Sequence changes in a nanobody against a RelE/ParE family toxin

The target was a type II toxin-antitoxin system RelE/ParE family toxin from Capnocytophaga.

Target sequence: MKVFWADTATYELEQTLSYWTIHNMSTTYSDKIHAEVVKAINEIKNNPDFSGRYITELRAYQKIILKGKFSLYYEIEEVDGEKIIHIIRFRSNKQKPLY

Starting nanobody, numbered sequentially along the chain: EVQLVESGGGVVQPGGSLRLSCAASGFTSNRLPMYWYRQAAGIERELIASITSGGTAGYVDSVKGRFTISRDNSENTMYLQMNSLRAEDTGLYYCAKYPDLDYDYSSSGRSDPLVWGQGTLVTVSS

In silico complex, binder last:
């Protein structure tokens, strides 16, 4: 199963990792964020329809990670019977909601 | 296989300059931050600078104004320009990067979240 990251989602993740690294003068928290993202991607790949909550307003799934601190937003596309996961957003849950 | 290789270390007098390079290979994306760390003898590695794929840099206070991090994504290379070097800058300098978030990273079994180079030695002495 293929997973693609939209430019916006990659930028948001990168900015989050970079912010916390410099804020803390350490990669300890950014390492944790990265590990939780990796774990979430694996869970989505293993069970794409049931890993996150579907948000009708966004036409996308939301998967909450790191004890509610962050969310991955993704779409599932089917091409010739195969599922493709598109990671479209990565956000802190303290930001304004997308929906 | 992902790999980071540092170069450019050497011996320099106080007030001198060095430029370090970090060559990245085996990564399928250059879209994650890269970092410079240093380690003085008997001390834990310390972060000194970070740079995003878009070139946004951050520095710890001890190197601000003296060190400049830069990145050439077309060459998969990161640089550290070190000016006004001091004796306390002596140490091993490491680059680090997160592994790719793409399709195959789930099989890595990694316990260490960062990929590290082997380090390049910088000695600042009179």
């Amino acid at each position: 199963m293929k997973v693609f990251w939209a430019d916006t989602a990659t930028y948001e993740l990168e900015q989050t990792l970079s912010y916390w690294t410099i804020h803390n003068m350490s990669t300890t928290y950014s390492d944790k964020i990265h590990a939780e993202v990796v774990k979430a991607i694996n869970e989505i790949k293993n069970n794409p329809d049931f890993s996150g909550r579907y948000i009708t307003e966004l036409r996308a799934y939301q998967k909450i990670i790191l004890k509610g601190k962050f969310s991955l937003y993704y779409e599932i596309e089917e091409v010739d019977g195969e599922k493709i996961i598109h990671i479209i957003r990565f956000r802190s849950n303290k930001q304004k909601p997308l929906y | 296989e992902v790999q980071l290789v540092e170069s450019g270390g050497g011996v320099v007098q106080p007030g001198g300059s060095l430029r370090l390079s970090c060559a990245a290979s085996g990564f399928t994306s250059n879209r994650l931050p890269m970092y410079w760390y240093r380690q003085a003898a008997g001390i834990e590695r310390e972060l000194i600078a970070s740079i995003t794929s878009g070139g946004t840099a951050g520095y710890v206070d001890s190197v601000k104004g003296r060190f400049t991090i830069s990145r050439d994504n077309s060459e998969n290379t990161m640089y550290l320009q070190m000016n006004s070097l001091r004796a306390e800058d002596t140490g091993l300098y490491y680059c680090a990067k997160y592994p790719d978030l793409d399709y195959d990273y789930s099989s890595s079994g990694r316990s260490d979240p960062l990929v590290w180079g082997q380090g390049t030695l910088v000695t600042v002495s009179s």

All structures and binding outcomes here were computed predictions, not laboratory measurements.

1. Y98->F in CDR3 left predicted binding about unchanged, so the starting design remained the parent sequence. Both rings lay against target L17, S30, D31 and H34, but phenylalanine lacked tyrosine's hydrogen bonds to S30 and D31. Those bonds may have added little, or been offset by new contacts elsewhere.

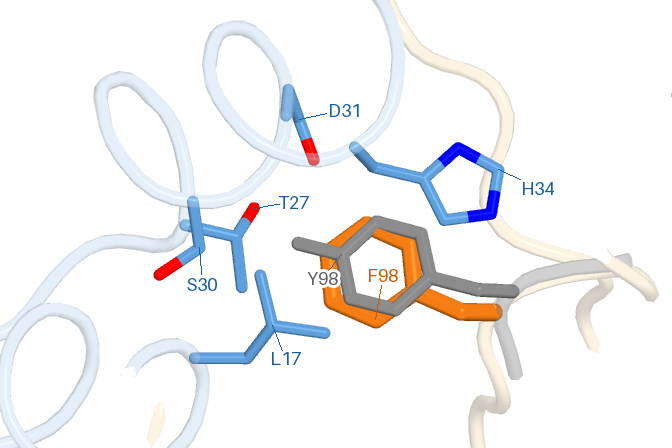
Y98->F near target L17, S30, D31 and H34, with the old side chain gray, the new one orange and target residues blue. The close-ups each come from a single predicted structure, whose polar contacts are dashed; the text counts only contacts that most of the models share.

2. R31->F in CDR1 was predicted to be harmless, without enough benefit to be kept. It exchanged a salt bridge with target D7 for aromatic contact with target W5, apparently an even trade.

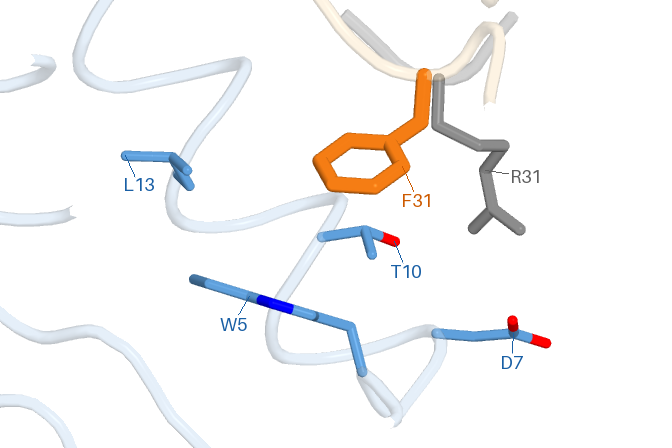
R31->F with target W5, D7, T10 and L13.

3. Y98->P was predicted to stabilize the complex, and this candidate became the parent sequence. Of tyrosine's target partners, proline retained only H34. The contacts did not explain the gain, though proline's restricted backbone may have favored a suitable CDR3 shape.

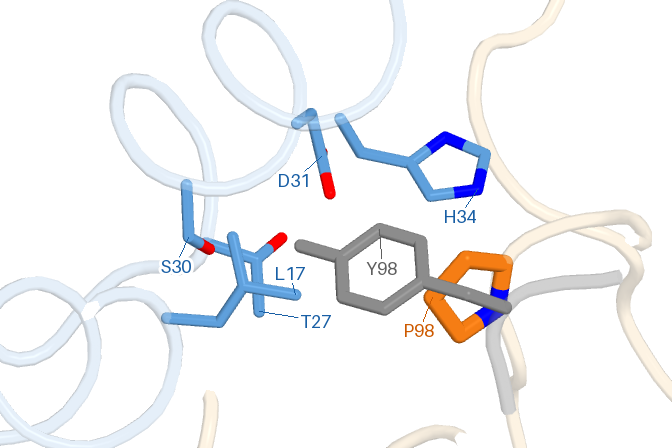
Y98->P with target L17, S30, D31 and H34.

4. R31->L reduced predicted binding and was dropped. Leucine still rested against target T10 but could not reproduce arginine's hydrogen bond to it or the salt bridge with target D7. In this parent sequence, those polar contacts together seemed worth keeping.

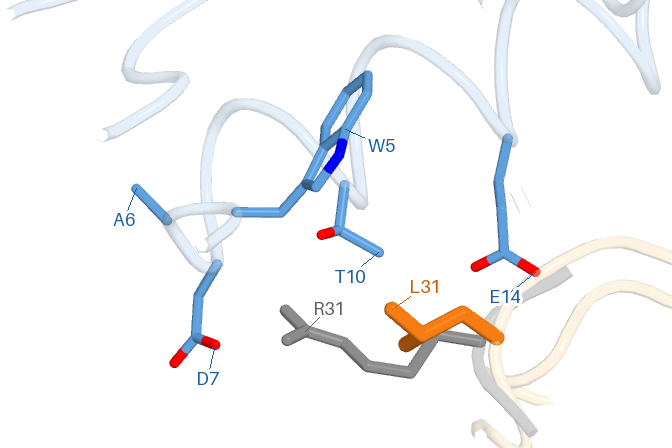
R31->L with target W5, D7, T10 and E14.

5. Y35->L in CDR1 was predicted to be harmful and was rejected. Tyrosine had packed against target T21 and T27, whereas leucine only grazed them, suggesting that the shorter side chain filled this space poorly.

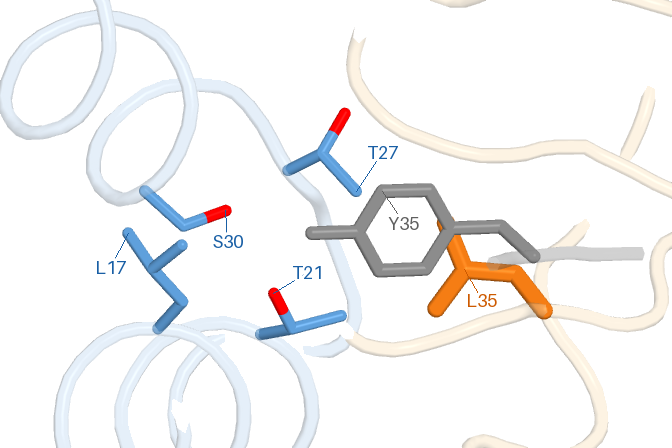
Y35->L with target L17, T21, T27 and S30.

6. Y103->H in CDR3 was predicted to destabilize the complex, so the parent sequence stayed. A backbone hydrogen bond to target N42 disappeared, leaving only faint contact with target V38. The side chain may have helped to position the loop.

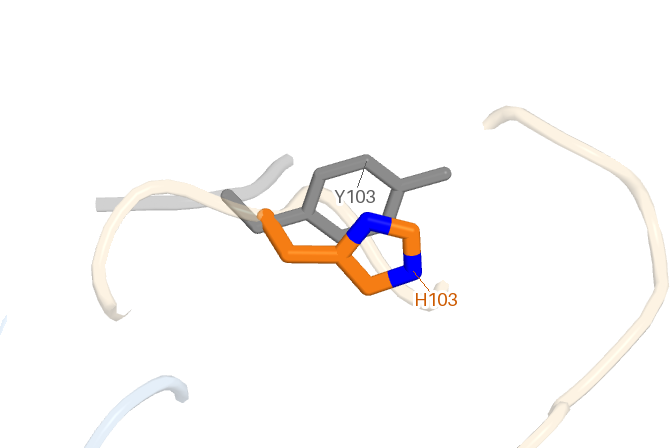
Y103->H, with no target residue near enough to be drawn.

7. With Y35->F, predicted binding was reduced, and tyrosine was retained. Phenylalanine preserved the packing against target T21 and T27, so the contacts offered no clear cause. Taken with the leucine result, this suggested that the hydroxyl mattered and a hydrophobic side chain alone was insufficient.

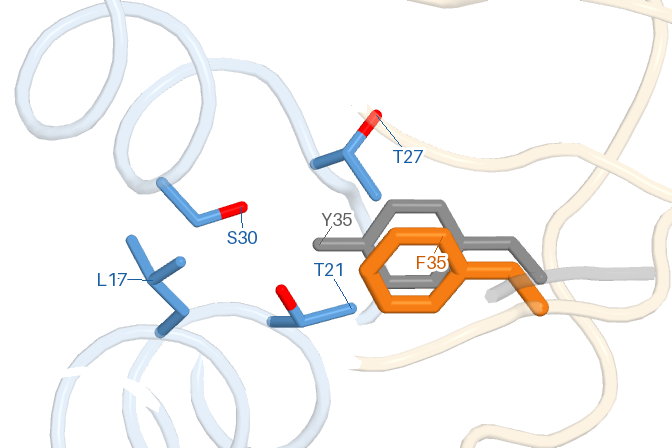
Y35->F with target L17, T21, T27 and S30.

8. P33->I in CDR1 was predicted to be helpful and joined P98 in the parent sequence. Proline had touched target E14 and L17; isoleucine lay against L17 and S18 and made a backbone hydrogen bond to E14. Replacing proline frees a backbone NH, which plausibly helped alongside the new packing on this helix.

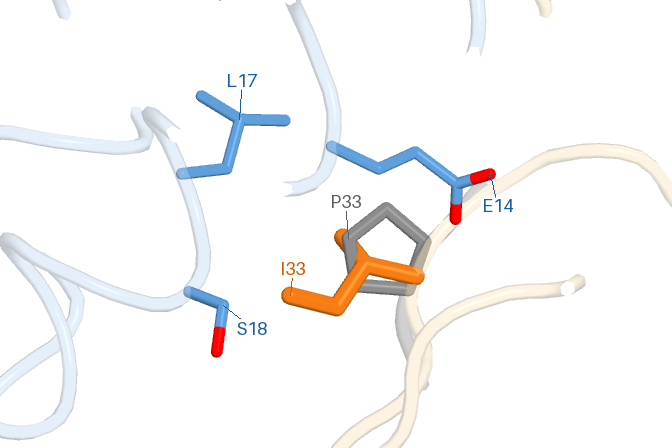
P33->I with target E14, L17 and S18.

9. Predicted binding was essentially unchanged by T56->H in CDR2, which was not adopted. Threonine only brushed target Q15, and histidine brushed Q15 and S18, consistent with a tolerant position at the interface edge.

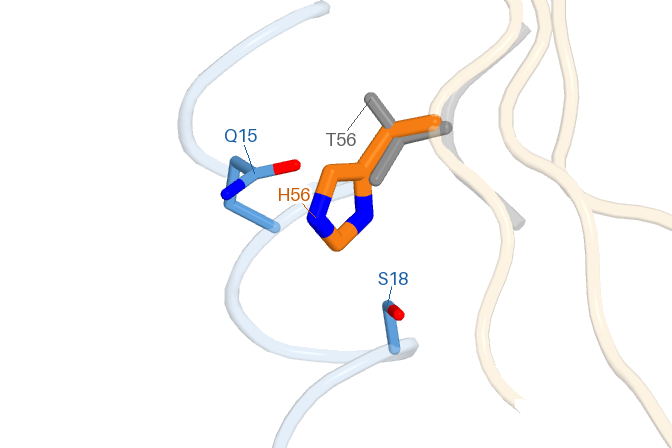
T56->H with target Q15 and S18.

10. S53->I in CDR2 was predicted to destabilize the complex and was discarded. The backbone hydrogen bond to target E14 survived, but serine's side-chain bond gave way to packing. A hydrocarbon was probably a poorer partner than a hydroxyl for that carboxylate.

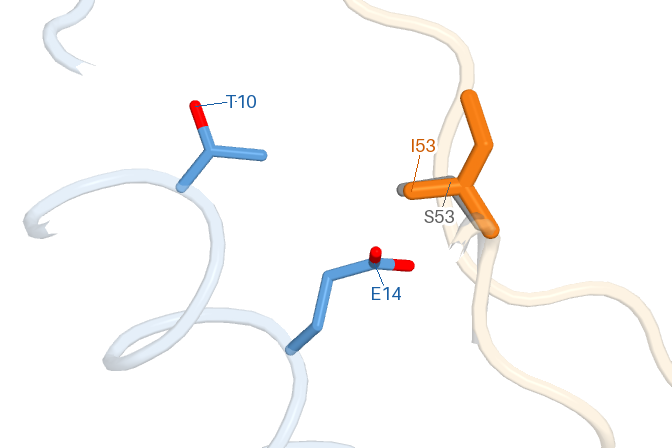
S53->I with target T10 and E14.

11. S53->K reduced predicted binding, so serine stayed. Despite its positive charge, lysine formed no salt bridge with target E14 and kept only the backbone bond. Both changes at this position pointed to the value of a short, well-placed hydroxyl.

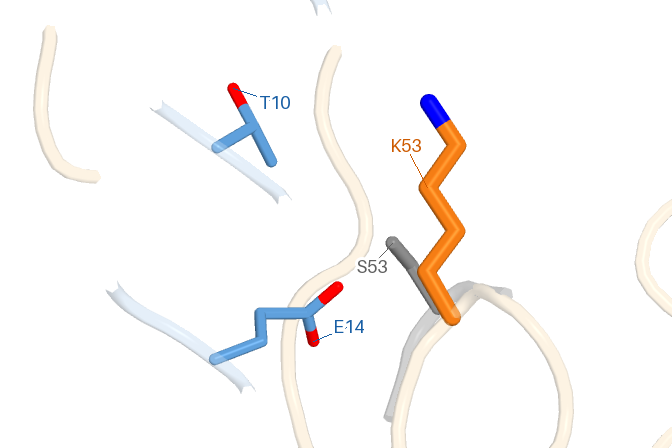
S53->K with target T10 and E14.

12. The CDR3 change P99->L was predicted to be harmful and was set aside. Either residue made a backbone hydrogen bond to target H34, leaving the result unexplained by contacts. Lost loop rigidity was one possibility.

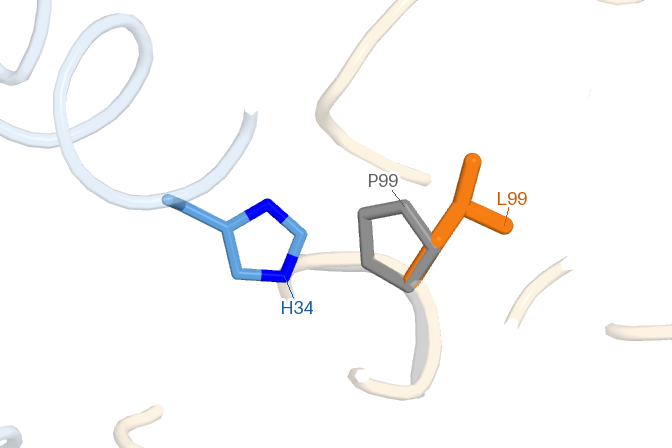
P99->L with target H34.

13. L114->G in CDR3 greatly reduced predicted binding and was rejected. Leucine had leaned on target D31; glycine made no lasting contact, and neighboring binder P113 also lost its hold on D31. Removing the side chain and adding flexibility may have loosened this end of the loop.

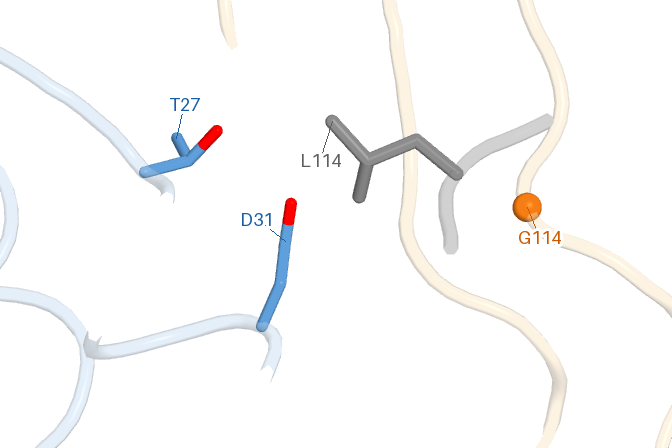
L114->G with target T27 and D31.

14. G58->W in CDR2 was predicted to destabilize the complex severely and was not kept. Tryptophan pressed against target I22, which glycine had scarcely reached. However, binder L47 lost its packing with target T21 and M25, and binder Y37 lost its hydrogen bond to the target T27 backbone. The bulky ring likely pushed these framework residues away from their partners.

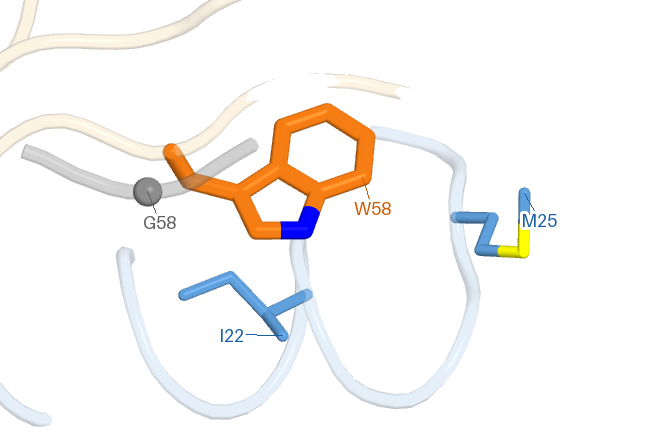
G58->W with target I22 and M25.

15. P98->N was predicted to be harmful, and proline remained. Asparagine kept the contact with target H34 and added a hydrogen bond to target D31, while binder I33 lost its backbone bond to target E14. As with tyrosine, bonding to D31 seemed less valuable than proline's constraint.

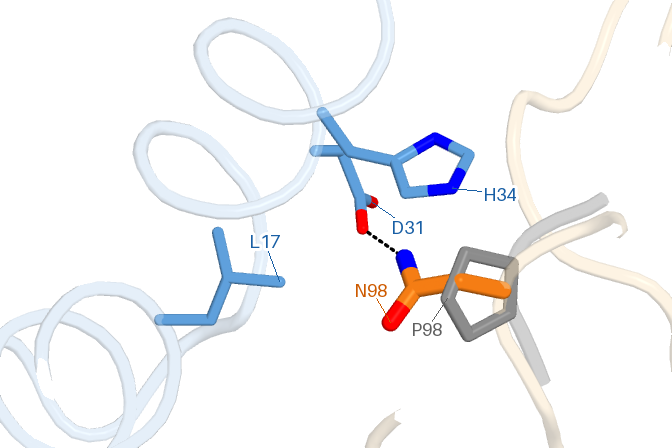
P98->N with target L17, D31 and H34.

16. With L101->W in CDR3, predicted binding was sharply reduced, and the candidate was discarded. Leucine had nestled against target W5, L13 and H34. Tryptophan kept H34 and hydrogen-bonded to target E14 but left W5 and L13, suggesting that it was too large for that hydrophobic patch.

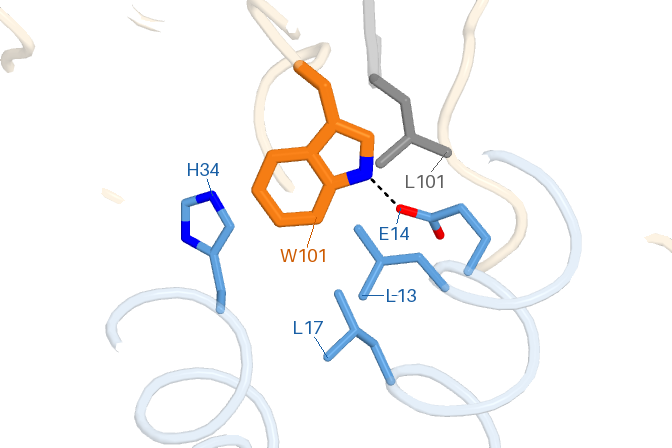
L101->W with target L13, E14, L17 and H34, the old binder superimposed on the new pose.

17. S50->I in CDR2 was predicted to be very harmful and was dropped. Isoleucine added packing against target S18, T21 and I22, where serine had made little contact, but binder Y37 lost its bond to the target T27 backbone. As at binder position 58, extra bulk may have disturbed the surrounding fit.

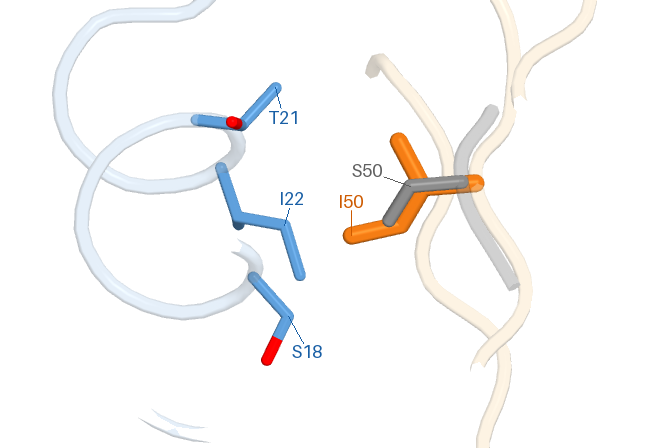
S50->I with target S18, T21 and I22.

18. Y103->K reduced predicted binding, leaving the parent sequence as it was. Both residues only skimmed target V38 and N42 in this comparison, so direct contacts did not account for the loss. A role for tyrosine in shaping CDR3 would fit both this and the histidine result.

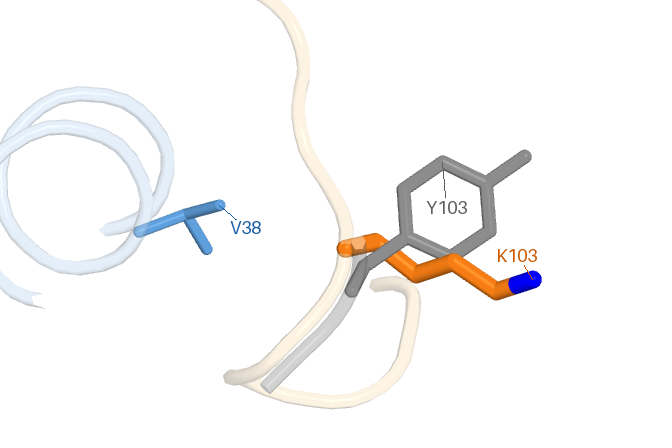
Y103->K with target V38.

19. R31->L improved predicted binding and was carried forward. The salt bridge with target D7 vanished and leucine found no stable partner, but binder L32 gained packing against target E14, and binder T56 a hydrogen bond to target Q15. The same change had been unfavorable in candidate 4, whose parent sequence differed only in lacking P33->I. With I33 present, arginine no longer engaged target T10, so replacing it may have cost less and let CDR1 settle differently.

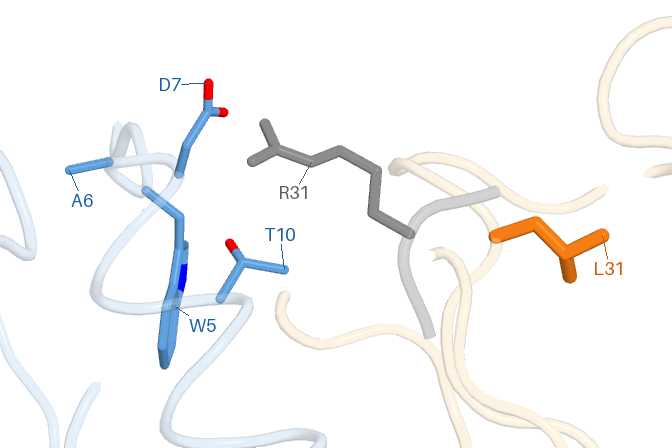
R31->L with target W5, A6, D7 and T10.

Candidate 19 was the best overall, combining R31->L, P33->I and Y98->P. Its predicted binding was greatly improved over the start, and its interface was modelled with confidence.

Final sequence: EVQLVESGGGVVQPGGSLRLSCAASGFTSNLLIMYWYRQAAGIERELIASITSGGTAGYVDSVKGRFTISRDNSENTMYLQMNSLRAEDTGLYYCAKPPDLDYDYSSSGRSDPLVWGQGTLVTVSS

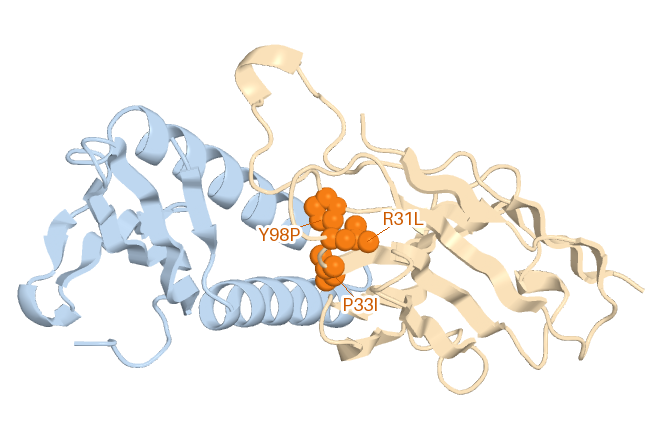
The final complex, with the target pale blue, the binder pale orange and the side chains changed by R31->L, P33->I and Y98->P as orange spheres.

The predictions favored a binder that met target E14 with hydrogen bonds, from the I33 backbone and from a small hydroxyl-bearing S53. They favored aliphatic packing from binder I33 on target L17 and S18, from binder L101 on target W5, L13 and H34, and from binder L114 on target D31. Binder Y35, best left as tyrosine, joined framework Y37, L47 and V60 in covering target T21, M25 and T27. In CDR3, prolines at 98 and 99 were preferred beside target H34, as was tyrosine at 103. Leucine at binder position 31 was favored only once I33 was present.

The predictions argued most strongly against adding bulk at binder positions 50, 58 and 101 or removing the side chain at 114. Added contacts often accompanied weaker predicted binding when established ones were lost, so each change was best judged across the whole interface and within its own parent sequence.